# Mutations in a minibinder against ribosomal protein uL23

The target was large ribosomal subunit protein uL23 from Nitrosococcus oceani.

Target sequence: MNEERLTKVILAPVISEKSTLVGEKHNQVIFKILSDADKREVKQAVELLFDVKVTKVHTALVKGKRKRSGRYIGRRSNWKKAYVALQEGYEIDFASVE

Starting binder sequence: SVARRIVALAEAMIRFVERTLGNPSRAERLRRLLERFRRGEVSPARYLAKLVMLLQMLPKERPEYRDFARQFVRIARRLGMRAIADTMEQ

Backbone model:
Amino acid sequence: MNEERLTKVILAPVISEKSTLVGEKHNQVIFKILSDADKREVKQAVELLFDVKVTKVHTALVKGKRKRSGRYIGRRSNWKKAYVALQEGYEIDFASVE
Amino acid sequence: SVARRIVALAEAMIRFVERTLGNPSRAERLRRLLERFRRGEVSPARYLAKLVMLLQMLPKERPEYRDFARQFVRIARRLGMRAIADTMEQ
């Protein structure tokens, strides 16, 4: 797995009340990822980008919602979500509210 | 150069976090990360990937967000980070 690919896998954090609670209690973070990324790529990408150790990754496909724009009717692309569990003692400090 | 543009964008975002959002503690942590980039300890692609996480945390309704996002998209495309840039344009 090369570094160039790994820097492109993680697209954005997913912030919600559930993700905040899980992060505080079980040291877990949720990301939007490339639809063709697998669990191994996600683990390696998160460890590379944030200098942490990952214990578990779970992925889920999210269907895009329909969108109407003028006469054009289309659908937003499907996207993939990754639930990433960090080893105890590691954290990613981007979802902190304080 | 791409590096100078990354530094300029990062500095603007850090000032926004410190002054507008009133979070000097987070701004200081971001400054330490920027200094690692300036010293060459973090590659441009790796640093930019970290910056996208910060950008996604900023209040999107503010005009500063649109300017940061526009600059980010231009830099990301020059570095071949197309999917991240496309995500930011949506």

All structures were computed, and each outcome came from comparing predicted interfaces rather than from measurement.

## Variant 1: L54A

Applied to the starting sequence, L54A was predicted to disfavor binding. L54, in binder helix 3, had no consistent contact with the target, yet with alanine there the binder could not be placed reliably. The contacts did not explain this, though leucine may have supported the packing around its helix. The starting design remained the parent sequence.

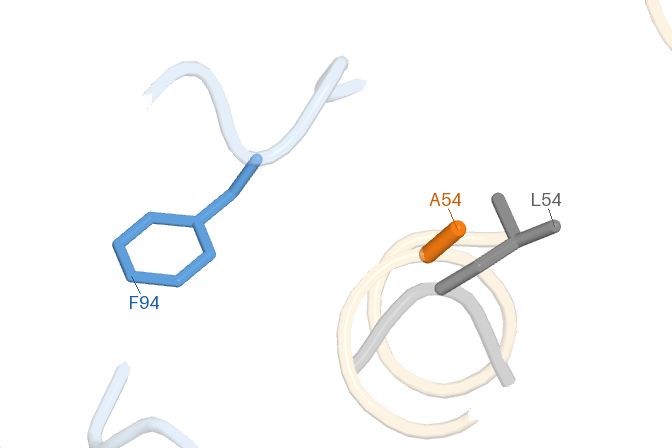
Binder mutation L54A near target F94, with the old side chain in gray, the new one in orange and target residues in blue. Throughout, dashed lines are the polar contacts of just the one model drawn; the discussion ignores those that don't recur across predictions.

## Variant 2: I84K

My read on I84K was a probable loss in predicted affinity. In binder helix 5, I84 rested against target L11, whereas the lysine variant had no dependable binding mode. Putting a charge beside that leucine probably spoiled a nonpolar contact, and I84 was kept.

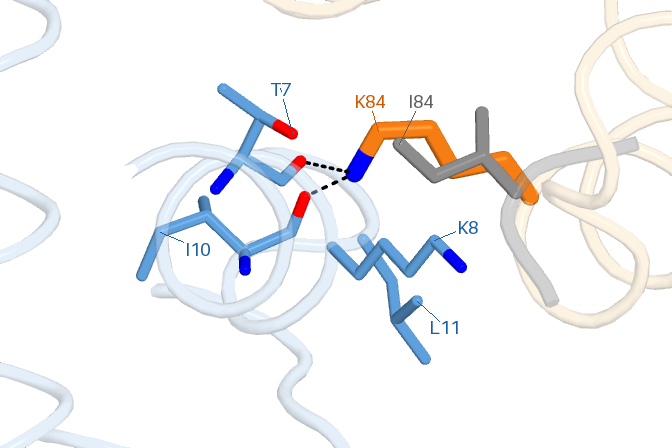
Binder mutation I84K with target T7, K8, I10 and L11.

## Variant 3: Q56Y

With Q56Y, binding to the target was expected to be far better. Glutamine in binder helix 3 lay against target A12 and P13, and tyrosine had the same partners. The gain therefore seemed to come from the quality of the fit: an aromatic ring offers a broad, rigid face that pairs well with proline. Q56Y was carried forward into the parent sequence.

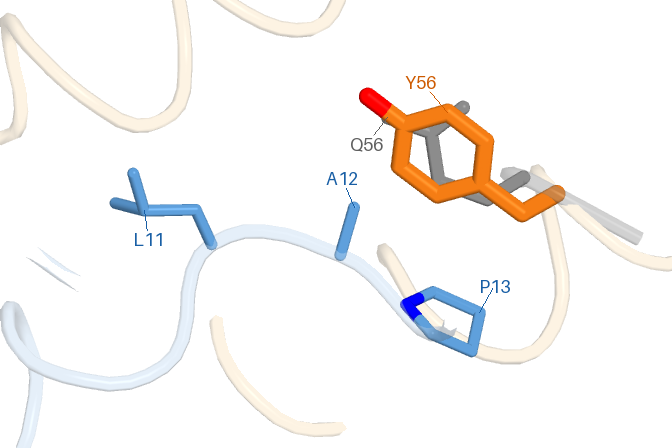
Binder mutation Q56Y beside target L11, A12 and P13.

## Variant 4: M53V

Introduced into the new parent sequence, M53V disfavored modelled binding. From binder helix 3, M53 reached a hydrophobic patch formed by target I10, A12, P13, F31, F50 and F94. Valine retained P13, F50 and F94 but lost the rest, suggesting that its short, branched side chain could not span the patch. Methionine stayed.

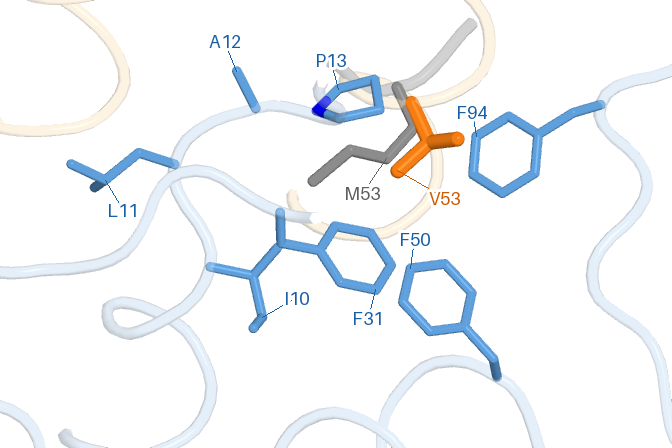
Binder mutation M53V among target I10, A12, P13, F31, F50 and F94.

## Variant 5: A45H

I read A45H as making no real difference to predicted affinity. Alanine in binder helix 3 touched target T7, and so did histidine. The site apparently had room for the larger, more polar ring but offered it no new partner. The mutation was not adopted.

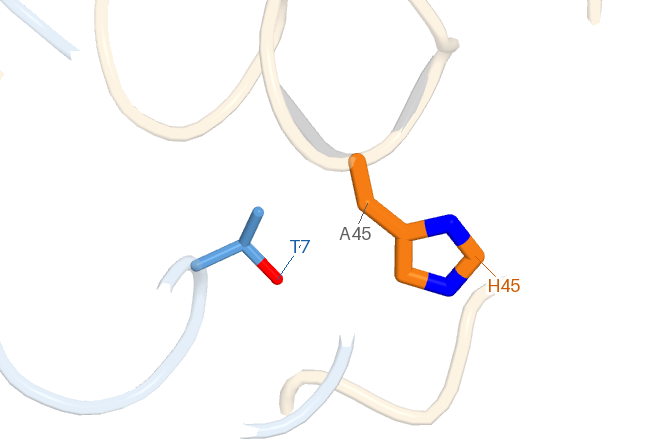
Binder mutation A45H next to target T7.

## Variant 6: S43T

With S43T in place, binding was computed to be comparable to that of the parent sequence. Neither serine nor threonine in this binder loop engaged the target consistently. A neutral result was reasonable for a mutation that preserved the hydroxyl and added only a methyl group. S43 was retained.

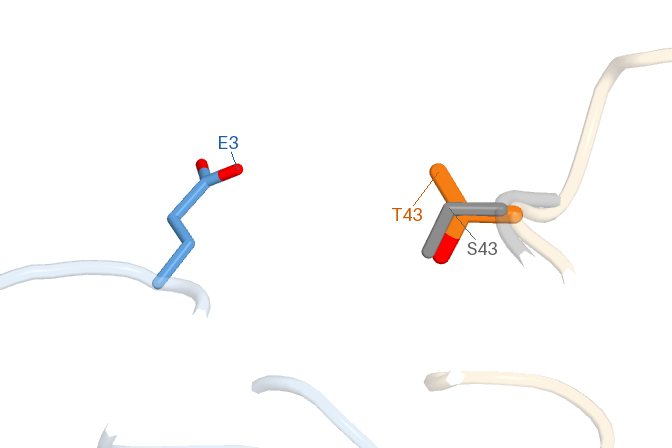
Binder mutation S43T shown with target E3.

## Variant 7: A49T

Applied to the parent sequence, A49T was predicted to weaken binding. A49 in binder helix 3 sat against target L49. Threonine kept that contact and added a hydrogen bond to the backbone of target T7, while binder R36 gained a salt bridge to target E98.

However, binder A45 lost target T7, and binder K50 lost both its packing against target L49 and its salt bridge to target D51. The branched side chain may have shifted the helix, costing more than the new bonds returned. Alanine was kept.

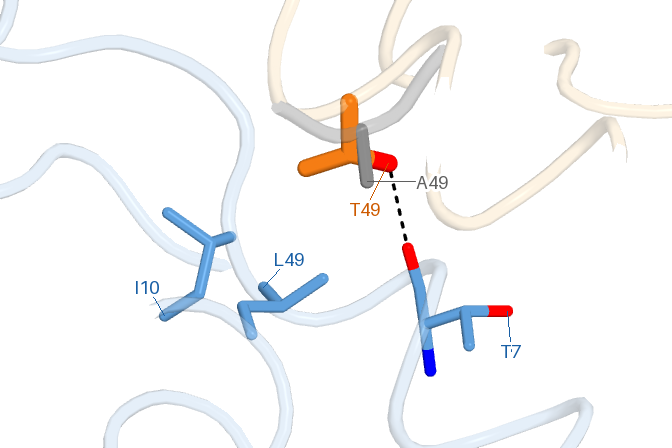
Binder mutation A49T with target T7, I10 and L49.

## Variant 8: Y56I

For Y56I, my reading was a large loss in expected affinity. Tyrosine in binder helix 3 had covered target A12 and P13, but the isoleucine variant yielded no trustworthy arrangement of the complex. Hydrophobicity alone seemed insufficient here, which pointed to the shape and reach of the ring. Y56 remained.

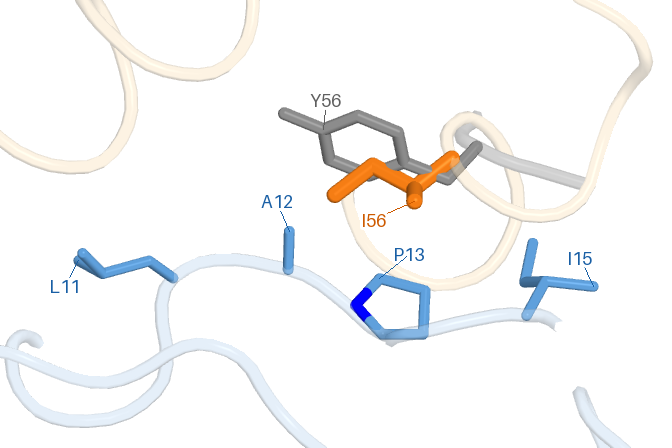
Binder mutation Y56I, overlaid on the parent's pose, with target L11, A12, P13 and I15.

## Variant 9: M53W

Once M53W was made, predicted binding was far poorer. Methionine in binder helix 3 had fitted among target F31, F50, F94 and their neighbors; with tryptophan, the binder's position became uncertain. The bulky, rigid indole probably could not adapt to a space that suited a flexible chain. The parent sequence was unchanged.

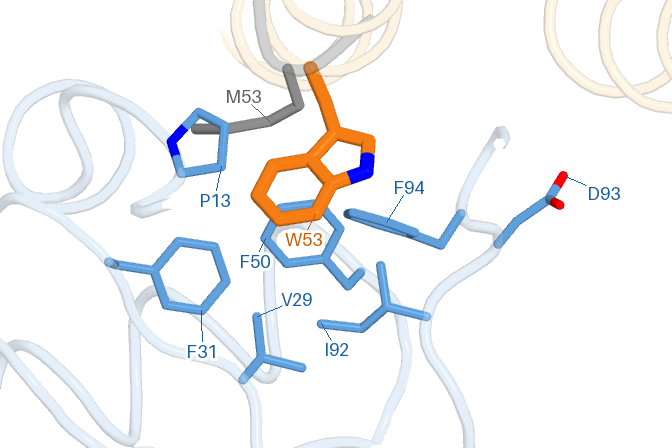
Binder mutation M53W among target P13, V29, F31, F50, I92 and F94.

## Variant 10: A45L

On the parent sequence, A45L was computed to disfavor binding. Leucine in binder helix 3 preserved alanine's contact with target T7 and also reached target E4. Size alone was an unlikely cause, since histidine had been tolerated. A wholly nonpolar side chain may instead have been a poor neighbor for the charged glutamate. A45 stayed.

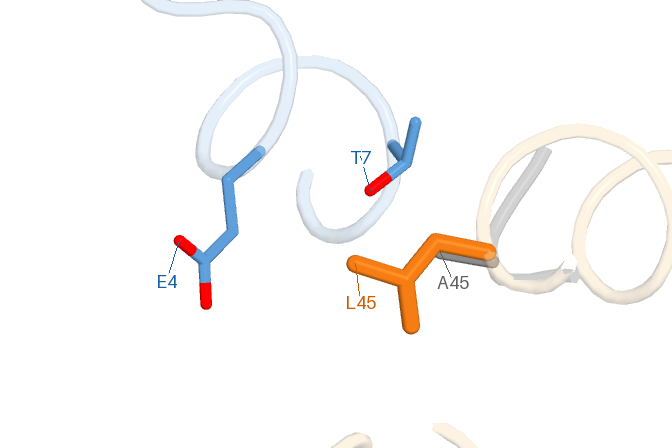
Binder mutation A45L beside target E4 and T7.

## Variant 11: M53K

My read on M53K was a steep drop in predicted affinity. Where methionine in binder helix 3 had nestled into the target's phenylalanine-rich patch, lysine gave no reliable complex. Both side chains are long and flexible, so charge was the likely problem: burying an ammonium group strips away water that nonpolar neighbors cannot replace. M53 was retained.

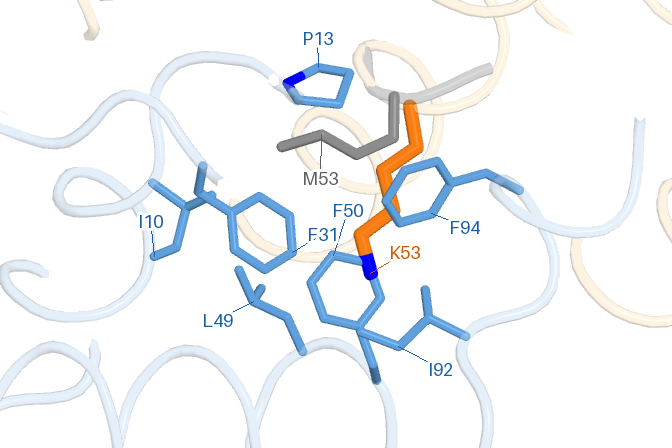
Binder mutation M53K, overlaid on the parent's pose, with target I10, P13, F31, F50 and F94.

## Variant 12: I84Y

With I84Y, binding to the target was expected to be much poorer. Tyrosine in binder helix 5 kept isoleucine's contact with target L11, added packing against target K8 and I10, and hydrogen-bonded to the backbone of target T7 and I10. Meanwhile, binder T87 lost its contact with target L11.

The added contacts made so large a loss hard to explain. One possibility was that accommodating the ring disturbed the seating of helix 5. Isoleucine was kept.

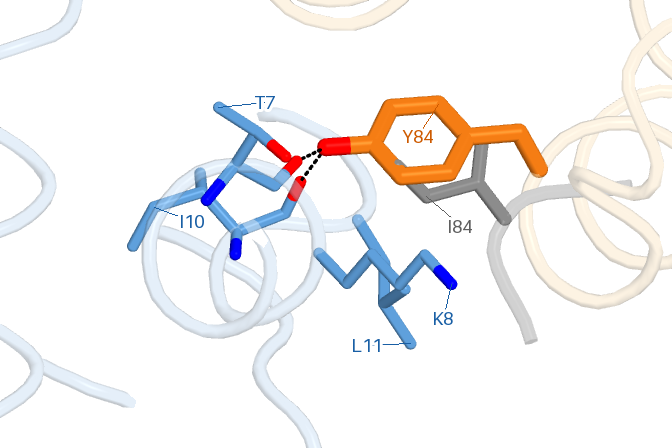
Binder mutation I84Y with target T7, K8, I10 and L11.

## Variant 13: A49L

Applied to the parent sequence, A49L strongly disfavored modelled binding. Like alanine, leucine in binder helix 3 met target L49. Elsewhere, binder L54 gained a contact with target A95, while binder M53 lost target I10. Together with the threonine result, this suggested that the helix approached the target too closely here to accept extra bulk without moving. A49 remained.

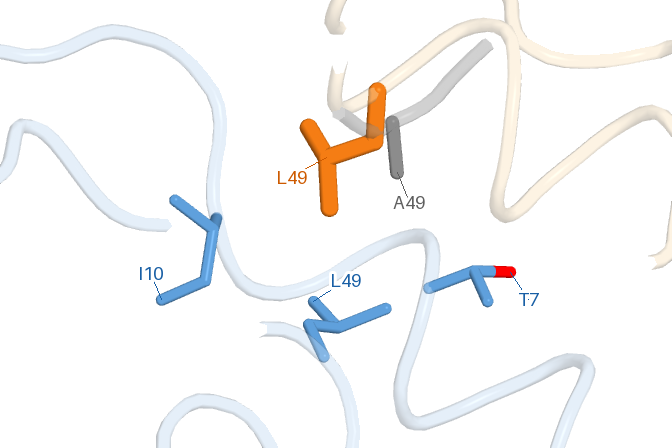
Binder mutation A49L near target T7, I10 and L49.

## Variant 14: Y56G

I took Y56G to be a large loss in computed affinity. Tyrosine's packing against target A12 and P13 gave way to only glancing contact with target P13 and I15, and binder A45 lost target T7. Removing the ring probably left this surface uncovered, and glycine's flexibility may also have destabilized binder helix 3. Tyrosine stayed.

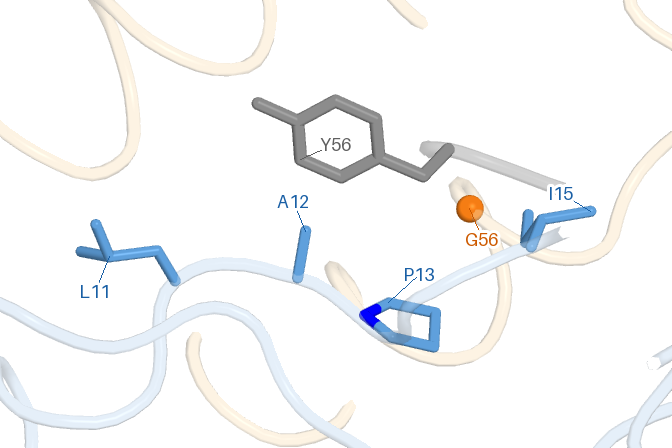
Binder mutation Y56G beside target L11, A12, P13 and I15.

## Variant 15: M81L

When M81L was made, binding was predicted to be poorer. Methionine in this binder loop only grazed target T7. Leucine leaned against target K8 instead, and binder A45 lost its contact with target T7. The branched side chain may have altered how the binder sat along this target helix. The mutation was not carried forward.

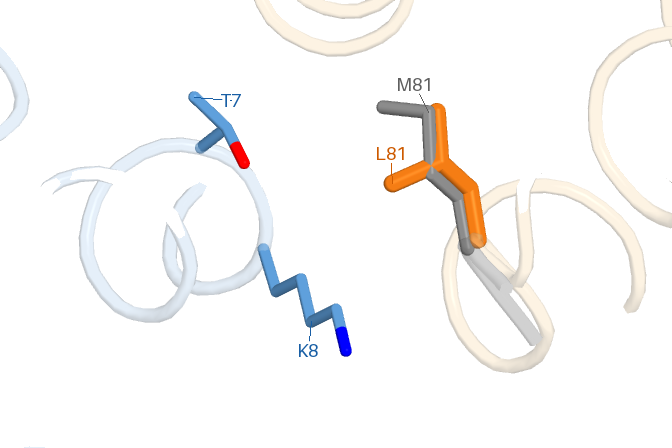
Binder mutation M81L with target T7 and K8.

## Variant 16: A83P

In the parent sequence, A83P was expected to disfavor binding. Alanine in binder helix 5 lightly brushed target L11 and L34, whereas proline made fuller contact with L34. Proline restricts the backbone and lacks an amide hydrogen, so a change in local helix geometry may have outweighed that contact. A83 was retained.

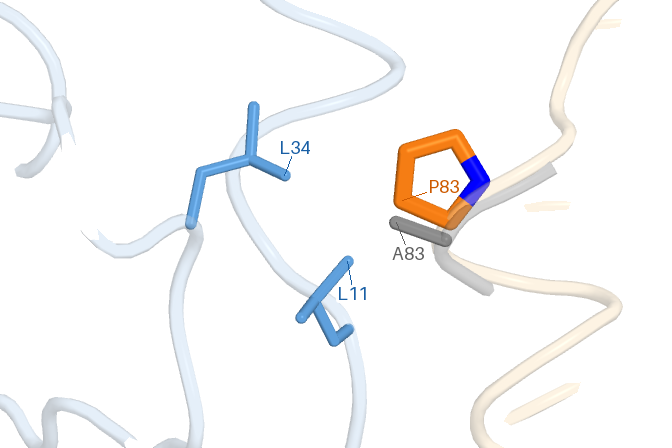
Binder mutation A83P near target L11 and L34.

## Variant 17: L33A

My read on L33A was a probable gain in predicted affinity. Neither leucine nor alanine at this position in binder helix 2 held a persistent target contact, but the interface changed elsewhere. Binder L30 gained packing against target S96, binder A49 against target T7, and binder K50 against target V97. Binder R29 lost its salt bridge to target D93, and binder K50 lost its salt bridge to target D51 and its hydrogen bond to the backbone of target L49.

The effect appeared indirect: a smaller side chain may have let the helices settle differently, exchanging polar contacts for packing. L33A was carried forward.

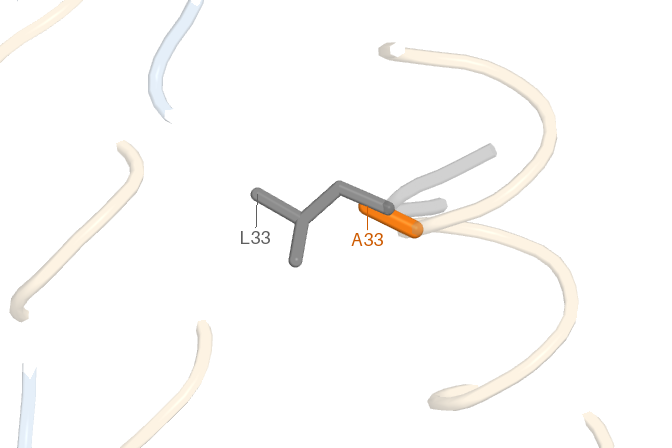
Binder mutation L33A, with no target residue near enough to be drawn.

## The final design

The highest-ranked variant combined Q56Y and L33A. It was predicted to bind far better than the starting design, and its interface was modelled with confidence.

Final binder sequence: SVARRIVALAEAMIRFVERTLGNPSRAERLRRALERFRRGEVSPARYLAKLVMLLYMLPKERPEYRDFARQFVRIARRLGMRAIADTMEQ

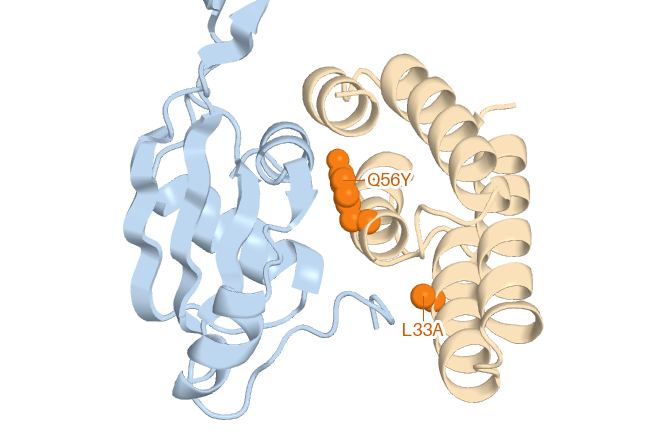
The whole final complex, with the target in pale blue, the binder in pale orange and the side chains changed by L33A and Q56Y as orange spheres.

## What this target wants from a binder

The predictions favored a largely nonpolar interface carried by binder helix 3. Position 53 called for a long, flexible, uncharged side chain, with methionine spanning target I10, A12, P13, F31, F50 and F94. Position 56 did best with an aromatic ring over target A12 and P13, where tyrosine far outranked glutamine, isoleucine and glycine. Position 49 favored a small alanine against target T7 and L49, while position 45 accepted alanine or histidine beside target T7. In binder helix 5, isoleucine was the preferred residue at position 84, against target L11.

Other contacts surrounded this core. Binder L54, which fared better than alanine, met target A95 in the final design. Binder M57 lay against target I15, F94 and A95, binder R26 formed a salt bridge with target D93, and binder R46 and G80 hydrogen-bonded to target L48 and K8, respectively, although no variant tested those binder residues.

The predictions argued against lysine at binder positions 53 and 84, valine or tryptophan at 53, extra bulk at 49 and 84, leucine at 45 and 81, and proline at 83. Added hydrogen bonds did not ensure a better rank, and alanine at position 33 helped without a direct contact. Overall, the predictions seemed to favor side chains sized to let the binder's helices sit closely on the target's hydrophobic surface.